# Side-chain choices for a minibinder against a flavodoxin-like protein

A loop tryptophan, with a methionine beside it, is the landmark of this site on the flavodoxin-like domain-containing protein of Bacillus sp. FJAT-27916. Nearby, a helix presents both hydrophobic and acidic side chains.

Target sequence: MKALIVYFTRSGNTETVAHTIAKETGADTFHLRPAFSYSYDYEECVEEATREYDRHARPLLASVPENMDQYNVVFIGYPIWMGTMPMAMFTFLEETDFSGKRIIPFCTHGGSGLGHSEQDIVKLCPEATVLKGIAIDGQHAGSSAYKIEEWLHRLGVETISHRRV

Starting minibinder, 74 residues: MSKSIEELLKEIAEQFKKNGLGIPGSGNIEKDLSKLFSNAESAERQIKRFSKLLEEYPKLKELMEEVLEELKKQ

Here is the predicted structure of the unmutated complex.
Amino acid sequence: MKALIVYFTRSGNTETVAHTIAKETGADTFHLRPAFSYSYDYEECVEEATREYDRHARPLLASVPENMDQYNVVFIGYPIWMGTMPMAMFTFLEETDFSGKRIIPFCTHGGSGLGHSEQDIVKLCPEATVLKGIAIDGQHAGSSAYKIEEWLHRLGVETISHRRV
Amino acid sequence: MSKSIEELLKEIAEQFKKNGLGIPGSGNIEKDLSKLFSNAESAERQIKRFSKLLEEYPKLKELMEEVLEELKKQ
């Protein structure tokens, strides 16, 4: 299995979870960035995120992962904004061919769970197999390793700790 | 008897959780909402900003307007 973790993060919580998954699986990571960064000012960031959602925007990306053909498993990580993924993740999912791949969602949230993000991924990537995602409370992003390991085990994803046993 | 700002913000947070909603933030929705509703002017901006969302979630609209009215009393 060759796996890639593609994640968007603004506050660092989703990045923390992505790095935990990478540590457990040995997957490559890719930090997805829109071409124009969200404002560092919190209220302006909320305005920008809300506007993108309301308008169904597809923000341009600064870069995309190379050599996608080598990966048969792709983790997709994001905070929950407006009930789903940030719009930049929609851009990535629409512009990338996931035919024959497994997509494994993970999110960070403030209590909402995954929202409708899994449904959105299924709609955007009809040629992929979308597996059951995990929702990590953003306040516990740094203390989620056990929960992540259990989730990966349930999915049948090989982890480094299982190789040692 | 009127509810405190803190109580109203907790109710708003519960509506966000119940409906699978989120905003950019720290991972603590109550703390993030407290920042956005820190005074009447900010609360008015949020109600306008979220106007499309609030059309879909009338209980959220009611609560946010109630927060605004309580903030105007301070």
């Amino acid at each position: 299995m060759k796996a890639l973790i593609v994640y968007f993060t603004r506050s660092g919580n989703t990045e923390t979870v992505a790095h935990t998954i990478a540590k457990e699986t040995g997957a490559d990571t890719f930090h997805l960035r829109p071409a124009f960064s969200y404002s560092y000012d919190y209220e302006e960031c909320v305005e920008e995120a809300t506007r993108e959602y309301d308008r169904h925007a597809r923000p341009l990306l600064a870069s995309v992962p190379e050599n996608m053909d080598q990966y048969n498993v792709v983790f997709i990580g994001y905070p929950i904004w407006m009930g789903t993924m940030p719009m930049a993740m929609f851009t990535f999912l629409e512009e990338t061919d996931f035919s024959g791949k497994r997509i494994i969602p993970f999110c960070t949230h403030g209590g909402s769970g995954l929202g409708h993000s899994e449904q959105d991924i299924v709609k955007l990537c009809p040629e992929a197999t979308v597996l059951k995602g995990i929702a990590i409370d953003g306040q516990h992003a740094g203390s989620s390793a056990y929960k992540i390991e259990e989730w990966l085990h349930r999915l049948g994803v090989e982890t480094i700790s299982h190789r040692r046993v | 008897m009127s509810k405190s700002i803190e109580e109203l913000l907790k109710e708003i947070a519960e509506q966000f959780k119940k409906n699978g909603l989120g905003i950019p933030g720290s991972g603590n929705i109550e703390k993030d909402l407290s920042k956005l509703f820190s005074n009447a002017e900010s609360a008015e901006r949020q109600i306008k900003r979220f106007s499309k969302l609030l059309e879909e979630y009338p209980k959220l609209k009611e609560l946010m307007e109630e927060v605004l009215e309580e903030l105007k009393k301070q």

All structures and outcomes here are computed predictions, not measurements.

The binder's loop after helix 1 lies against target W81 and M82. Helix 2 meets target Y42 and V46, and helix 3 faces target E43, E47 and D54. Each candidate makes a substitution in the parent sequence, meaning the best design so far, and only improvements are carried forward.

## P24->M

In predicted binding, the P24->M candidate is severely impaired. The loop proline nestles against target C45, V46, A49 and W81, and its backbone hydrogen-bonds to target Y42. With methionine, no reliable binding arrangement emerges. The compact ring probably both fits this hydrophobic patch and holds the loop in shape.

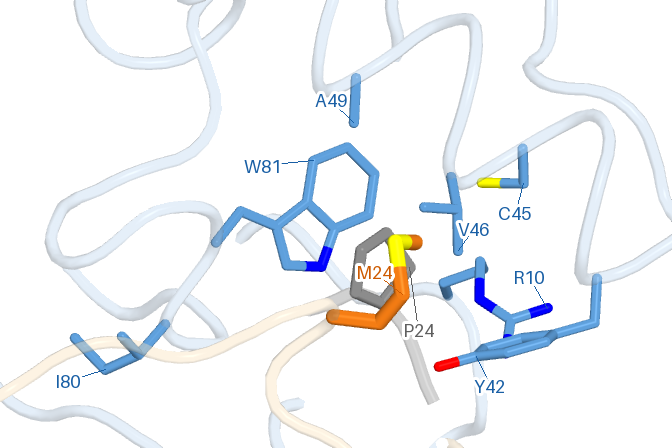
P24->M, with the old side chain gray, the new one orange, and target residues including Y42, V46 and W81 blue. Throughout, dashed lines are the polar contacts of just the one model drawn; the text goes by what most predictions agree on, which may be fewer bonds.

## S42->R

Modelled engagement of the target wanes with S42->R. On helix 3, serine and arginine alike only graze target E43. The added positive charge finds no salt bridge, and the contacts leave the decline unexplained.

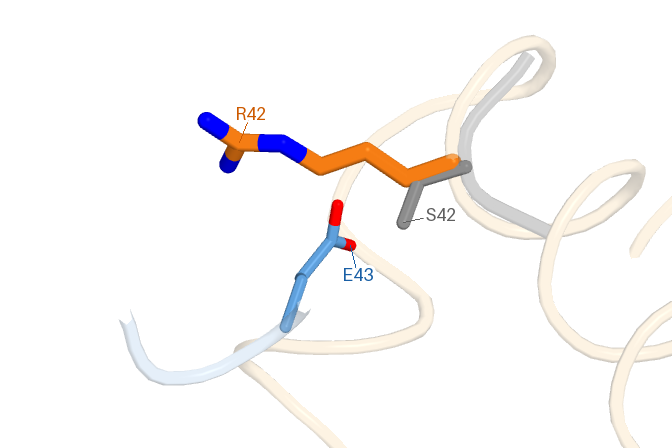
S42->R beside target E43.

## R49->K

The predicted effect of R49->K is unfavorable for binding. This helix 3 arginine forms salt bridges with target E43 and E47 and rests against V46, E47 and T50. Lysine keeps the packing and the E43 bridge, but loses the E47 bridge. That loss may outweigh its new hydrogen bond to the E43 backbone and the contacts gained elsewhere.

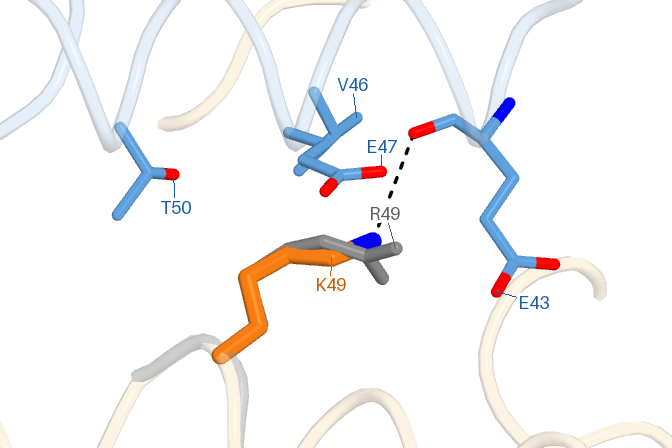
R49->K with target E43, V46, E47 and T50.

## D32->W

With D32->W in place, the binder is predicted to fall far below the parent sequence. The helix 2 aspartate only brushes target Y42, yet the tryptophan candidate cannot be placed with confidence. A light contact need not mean there is room for a bulky ring.

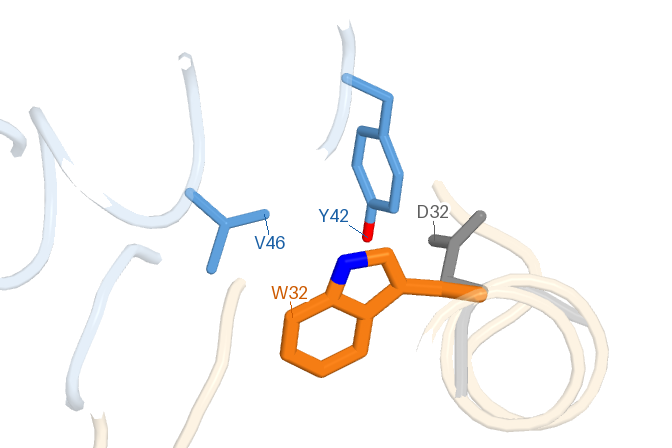
D32->W laid onto the parent sequence's pose, near target Y42 and V46.

## I23->L

For I23->L, the predicted strength of binding grows. Isoleucine in the binder's loop leans on target M82, whereas leucine lightly skims target Y42, V46, I80, W81 and M82. Moving the side-chain branch away from the backbone may let the loop settle better, though such faint contacts do not establish the cause. This candidate becomes the parent sequence.

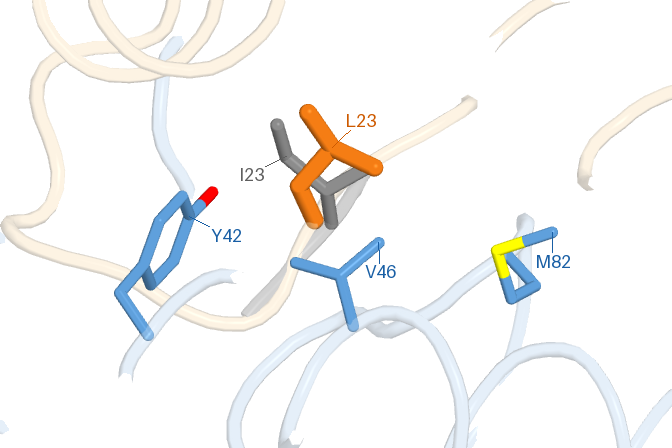
I23->L among target Y42, V46 and M82.

## K52->E

The computed verdict on K52->E is that it destabilizes binding. The helix 3 lysine lies against target D54 and hydrogen-bonds to its backbone. Glutamate stays in contact but loses that bond and brings negative charges together, so repulsion is a likely contributor.

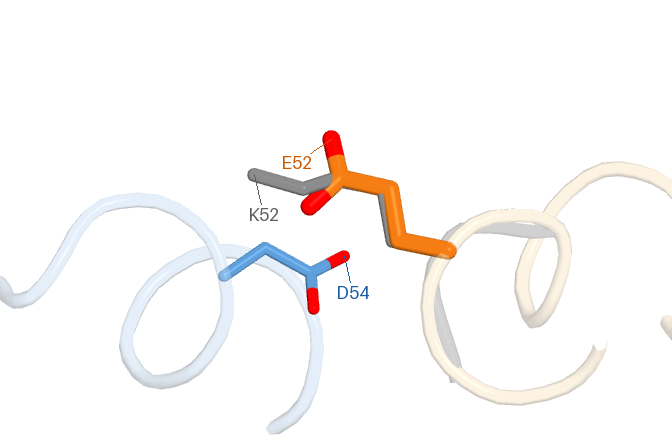
K52->E beside target D54.

## G22->M

As far as predicted binding goes, G22->M is greatly impaired. The loop glycine makes a backbone-to-backbone hydrogen bond with target M82, while the methionine candidate has no dependable docked structure. Such a close approach may require glycine's small size or its unusual backbone freedom.

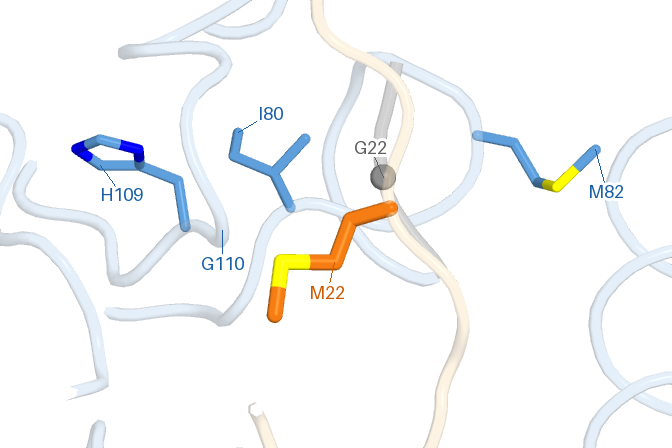
G22->M with target I80, M82, H109 and G110.

## K17->Y

Engagement by the K17->Y candidate is expected to weaken. Lysine on helix 1 touches target G111, and tyrosine extends the contact to G110. Covering more of this target loop brings no benefit, for reasons the contacts do not reveal.

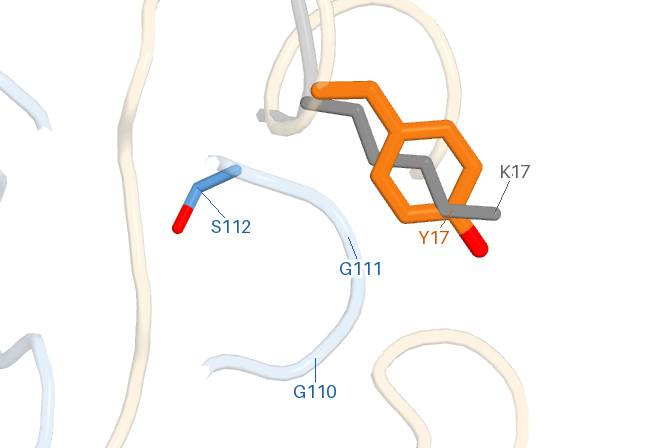
K17->Y near target G110, G111 and S112.

## L36->V

The computed effect of L36->V is strongly unfavorable for binding. Leucine reaches from helix 2 to target Y42, E43 and V46. Valine yields no convincing bound arrangement, perhaps because it is too short to span the gap and branches too close to the backbone.

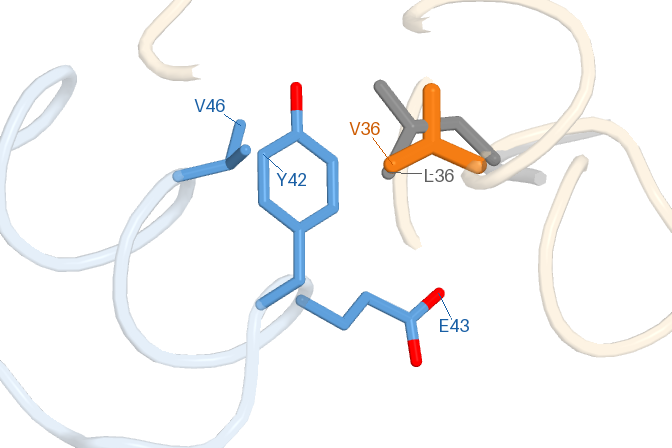
L36->V facing target Y42, E43 and V46.

## S42->E

Carrying S42->E, the binder is predicted to underperform the parent sequence. Serine's glancing contact with target E43 gives way to a close pairing of like charges, and binder R49 stops packing against E43. Repulsion may contribute, but since arginine also loses here, small size could matter more than charge.

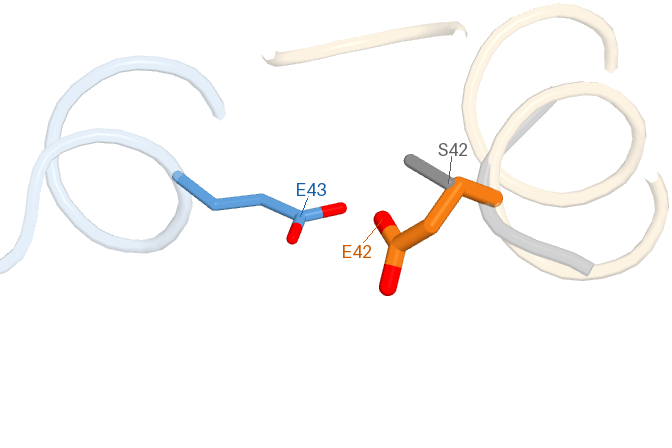
S42->E beside target E43.

## Q46->K

With Q46->K, modelled binding strength shrinks sharply. The helix 3 glutamine hydrogen-bonds to target E43, and lysine instead forms salt bridges with E43 and E47. However, binder R49 loses its E43 bridge and its packing against target E43 and V46, and ends up near the positive target R51. The new charge appears to displace its neighbor, so a salt bridge must be judged together with what it disturbs.

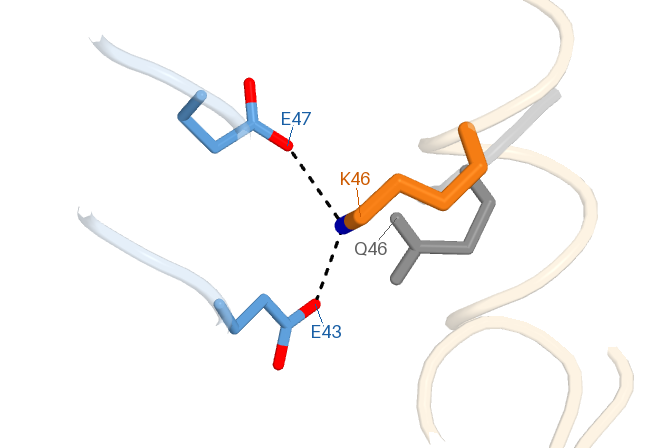
Q46->K with target E43 and E47.

## F50->A

Predicted binding is impaired in the F50->A candidate. The phenylalanine on helix 3 covers target V46, T50 and M82, whereas alanine makes no lasting contact. Binder R49 also loses its salt bridges, though it gains a hydrogen bond to target T50. The ring probably supplies hydrophobic burial and helps position its neighbor.

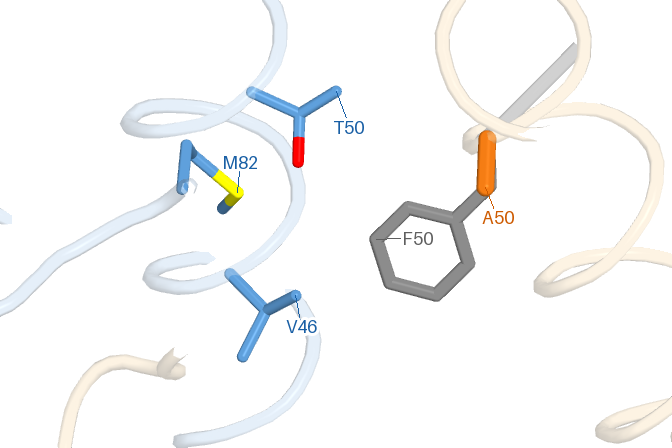
F50->A with target V46, T50 and M82.

## R49->F

Computed engagement of the target declines with R49->F. Phenylalanine gives up arginine's salt bridges and retains packing only against target E47. Binder S42 replaces binder Q46 as a hydrogen-bond partner of target E43, and binder R45 gains a bridge to E47. These gains apparently do not make up for a nonpolar ring in polar surroundings.

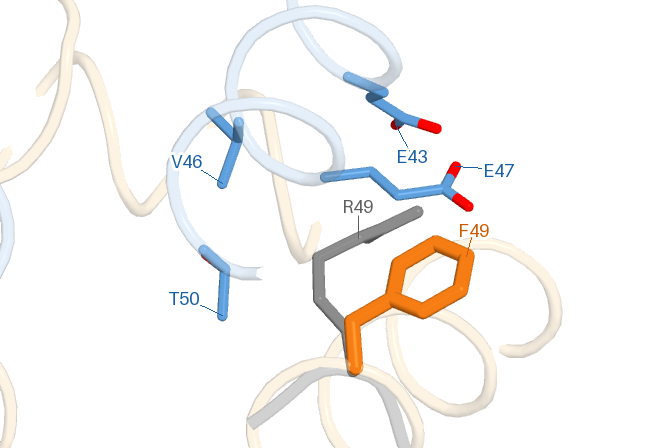
R49->F with target E43, V46, E47 and T50.

## L36->I

The substitution L36->I is predicted to be unfavorable for binding. Isoleucine keeps leucine's contacts with target Y42 and E43 but misses V46, and binder R49 loses its bridge to target E47. Together with valine's larger decline, this suggests that reach and shape matter beyond hydrophobicity alone.

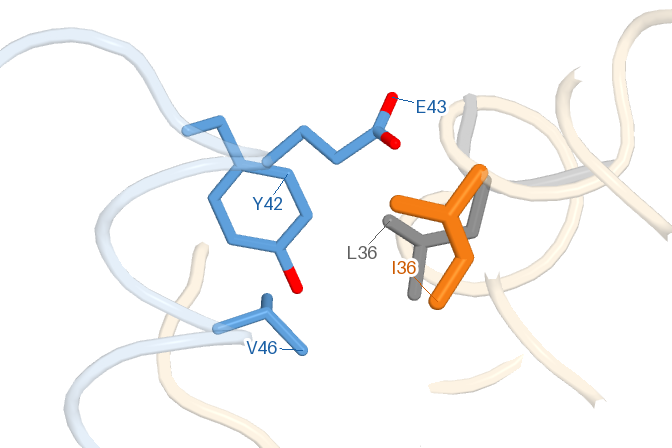
L36->I facing target Y42, E43 and V46.

## R45->F

With R45->F in place, the binder trails the parent sequence in predicted binding. The helix 3 arginine forms a salt bridge with target E43, which phenylalanine hardly reaches. Losing that charge pairing is the simplest explanation.

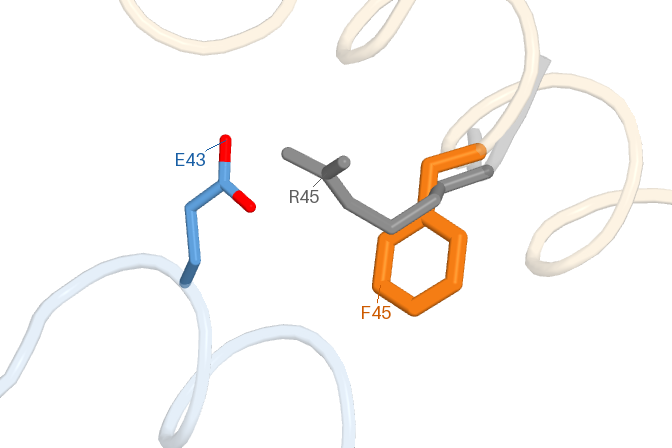
R45->F beside target E43.

## R49->N

For R49->N, the expected strength of binding rises. Asparagine gives up arginine's salt bridges but still rests against target E47 and T50, and it hydrogen-bonds to T50. Binder R45 gains packing against target E43 and a bridge to E47, while binder S42 takes over from binder Q46 in hydrogen-bonding to E43.

Phenylalanine produces much the same rearrangement without benefit, so asparagine's compact, polar fit against target T50 plausibly makes the difference. This candidate, which also carries I23->L, becomes the parent sequence.

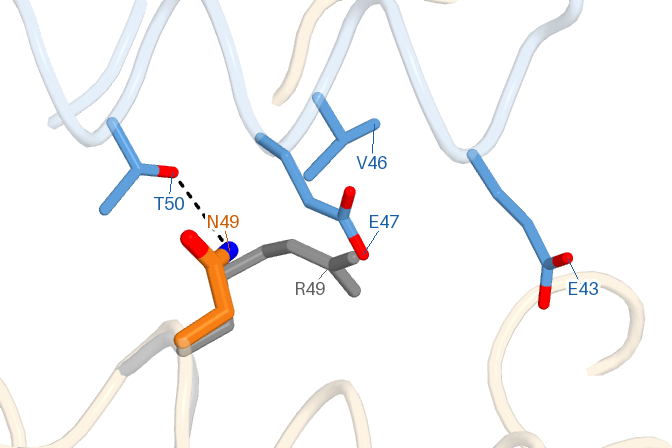
R49->N with target E43, V46, E47 and T50.

## N49->K

The modelled verdict on N49->K is a large destabilization of binding. Lysine reaches target V46 and the E43 backbone but lacks the hydrogen bond to target T50. The neighboring rearrangement also reverses: binder S42 and R45 lose their new contacts, and binder Q46 returns to target E43. A long, positive side chain here seems to compete with its neighbors for the acidic patch.

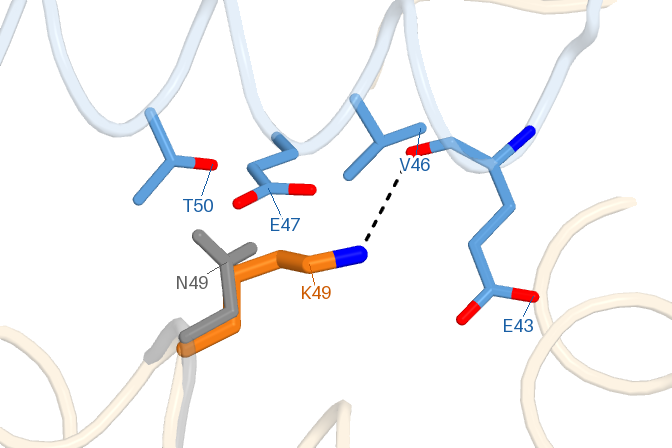
N49->K with target E43, V46, E47 and T50.

## L36->E

In terms of predicted binding, L36->E is badly impaired. Leucine's packing against target Y42, E43 and V46 gives way to a complex too uncertain to interpret. Glutamate would presumably bring a charge against hydrophobic surface and close to the acidic E43.

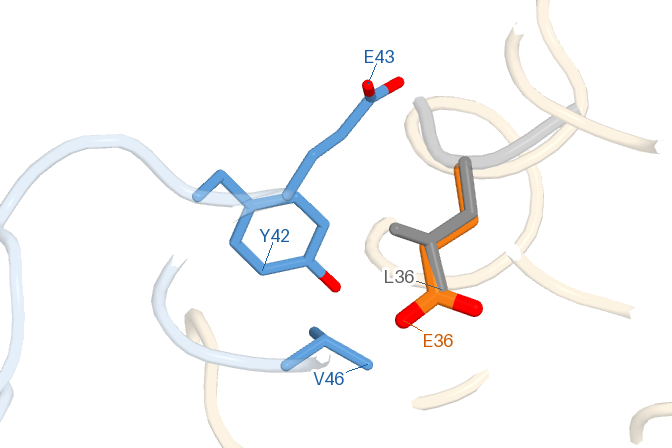
L36->E facing target Y42, E43 and V46.

## The best design: I23->L + R49->N

The best design carries I23->L + R49->N. It is predicted to bind far better than the starting design, and its interface is modelled with confidence.

Final sequence: MSKSIEELLKEIAEQFKKNGLGLPGSGNIEKDLSKLFSNAESAERQIKNFSKLLEEYPKLKELMEEVLEELKKQ

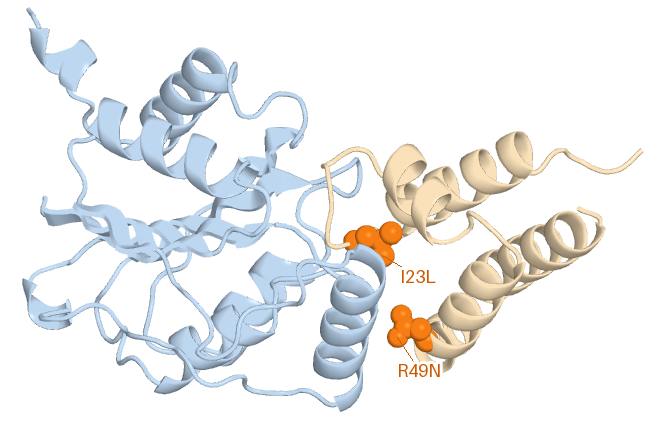
The whole final complex, with the target pale blue, the binder pale orange, and the side chains of I23->L + R49->N as orange spheres.

## What this target wants from a binder

In the binder's loop, the predictions favor glycine at 22 for backbone pairing with target M82, leucine over isoleucine at 23, and proline at 24 against the patch around target W81. Binder L36 and F50 supply hydrophobic packing around target V46, and the predictions disfavor shortening either or changing the branching at 36.

Along the target's acidic helix, they favor a particular arrangement of polar side chains. Binder R45 pairs with target E43 and E47, and binder K52 meets target D54. Neutral binder S42, Q46 and N49 hydrogen-bond to target E43, E47 and T50, respectively.

The predictions argue against acidic residues at binder positions 36, 42 and 52, methionine at 22 or 24, and the aromatic rings tried at 17, 32, 45 and 49. Although this surface is acidic, they also prefer neutral hydrogen-bonding side chains to positive ones at binder positions 42, 46 and 49.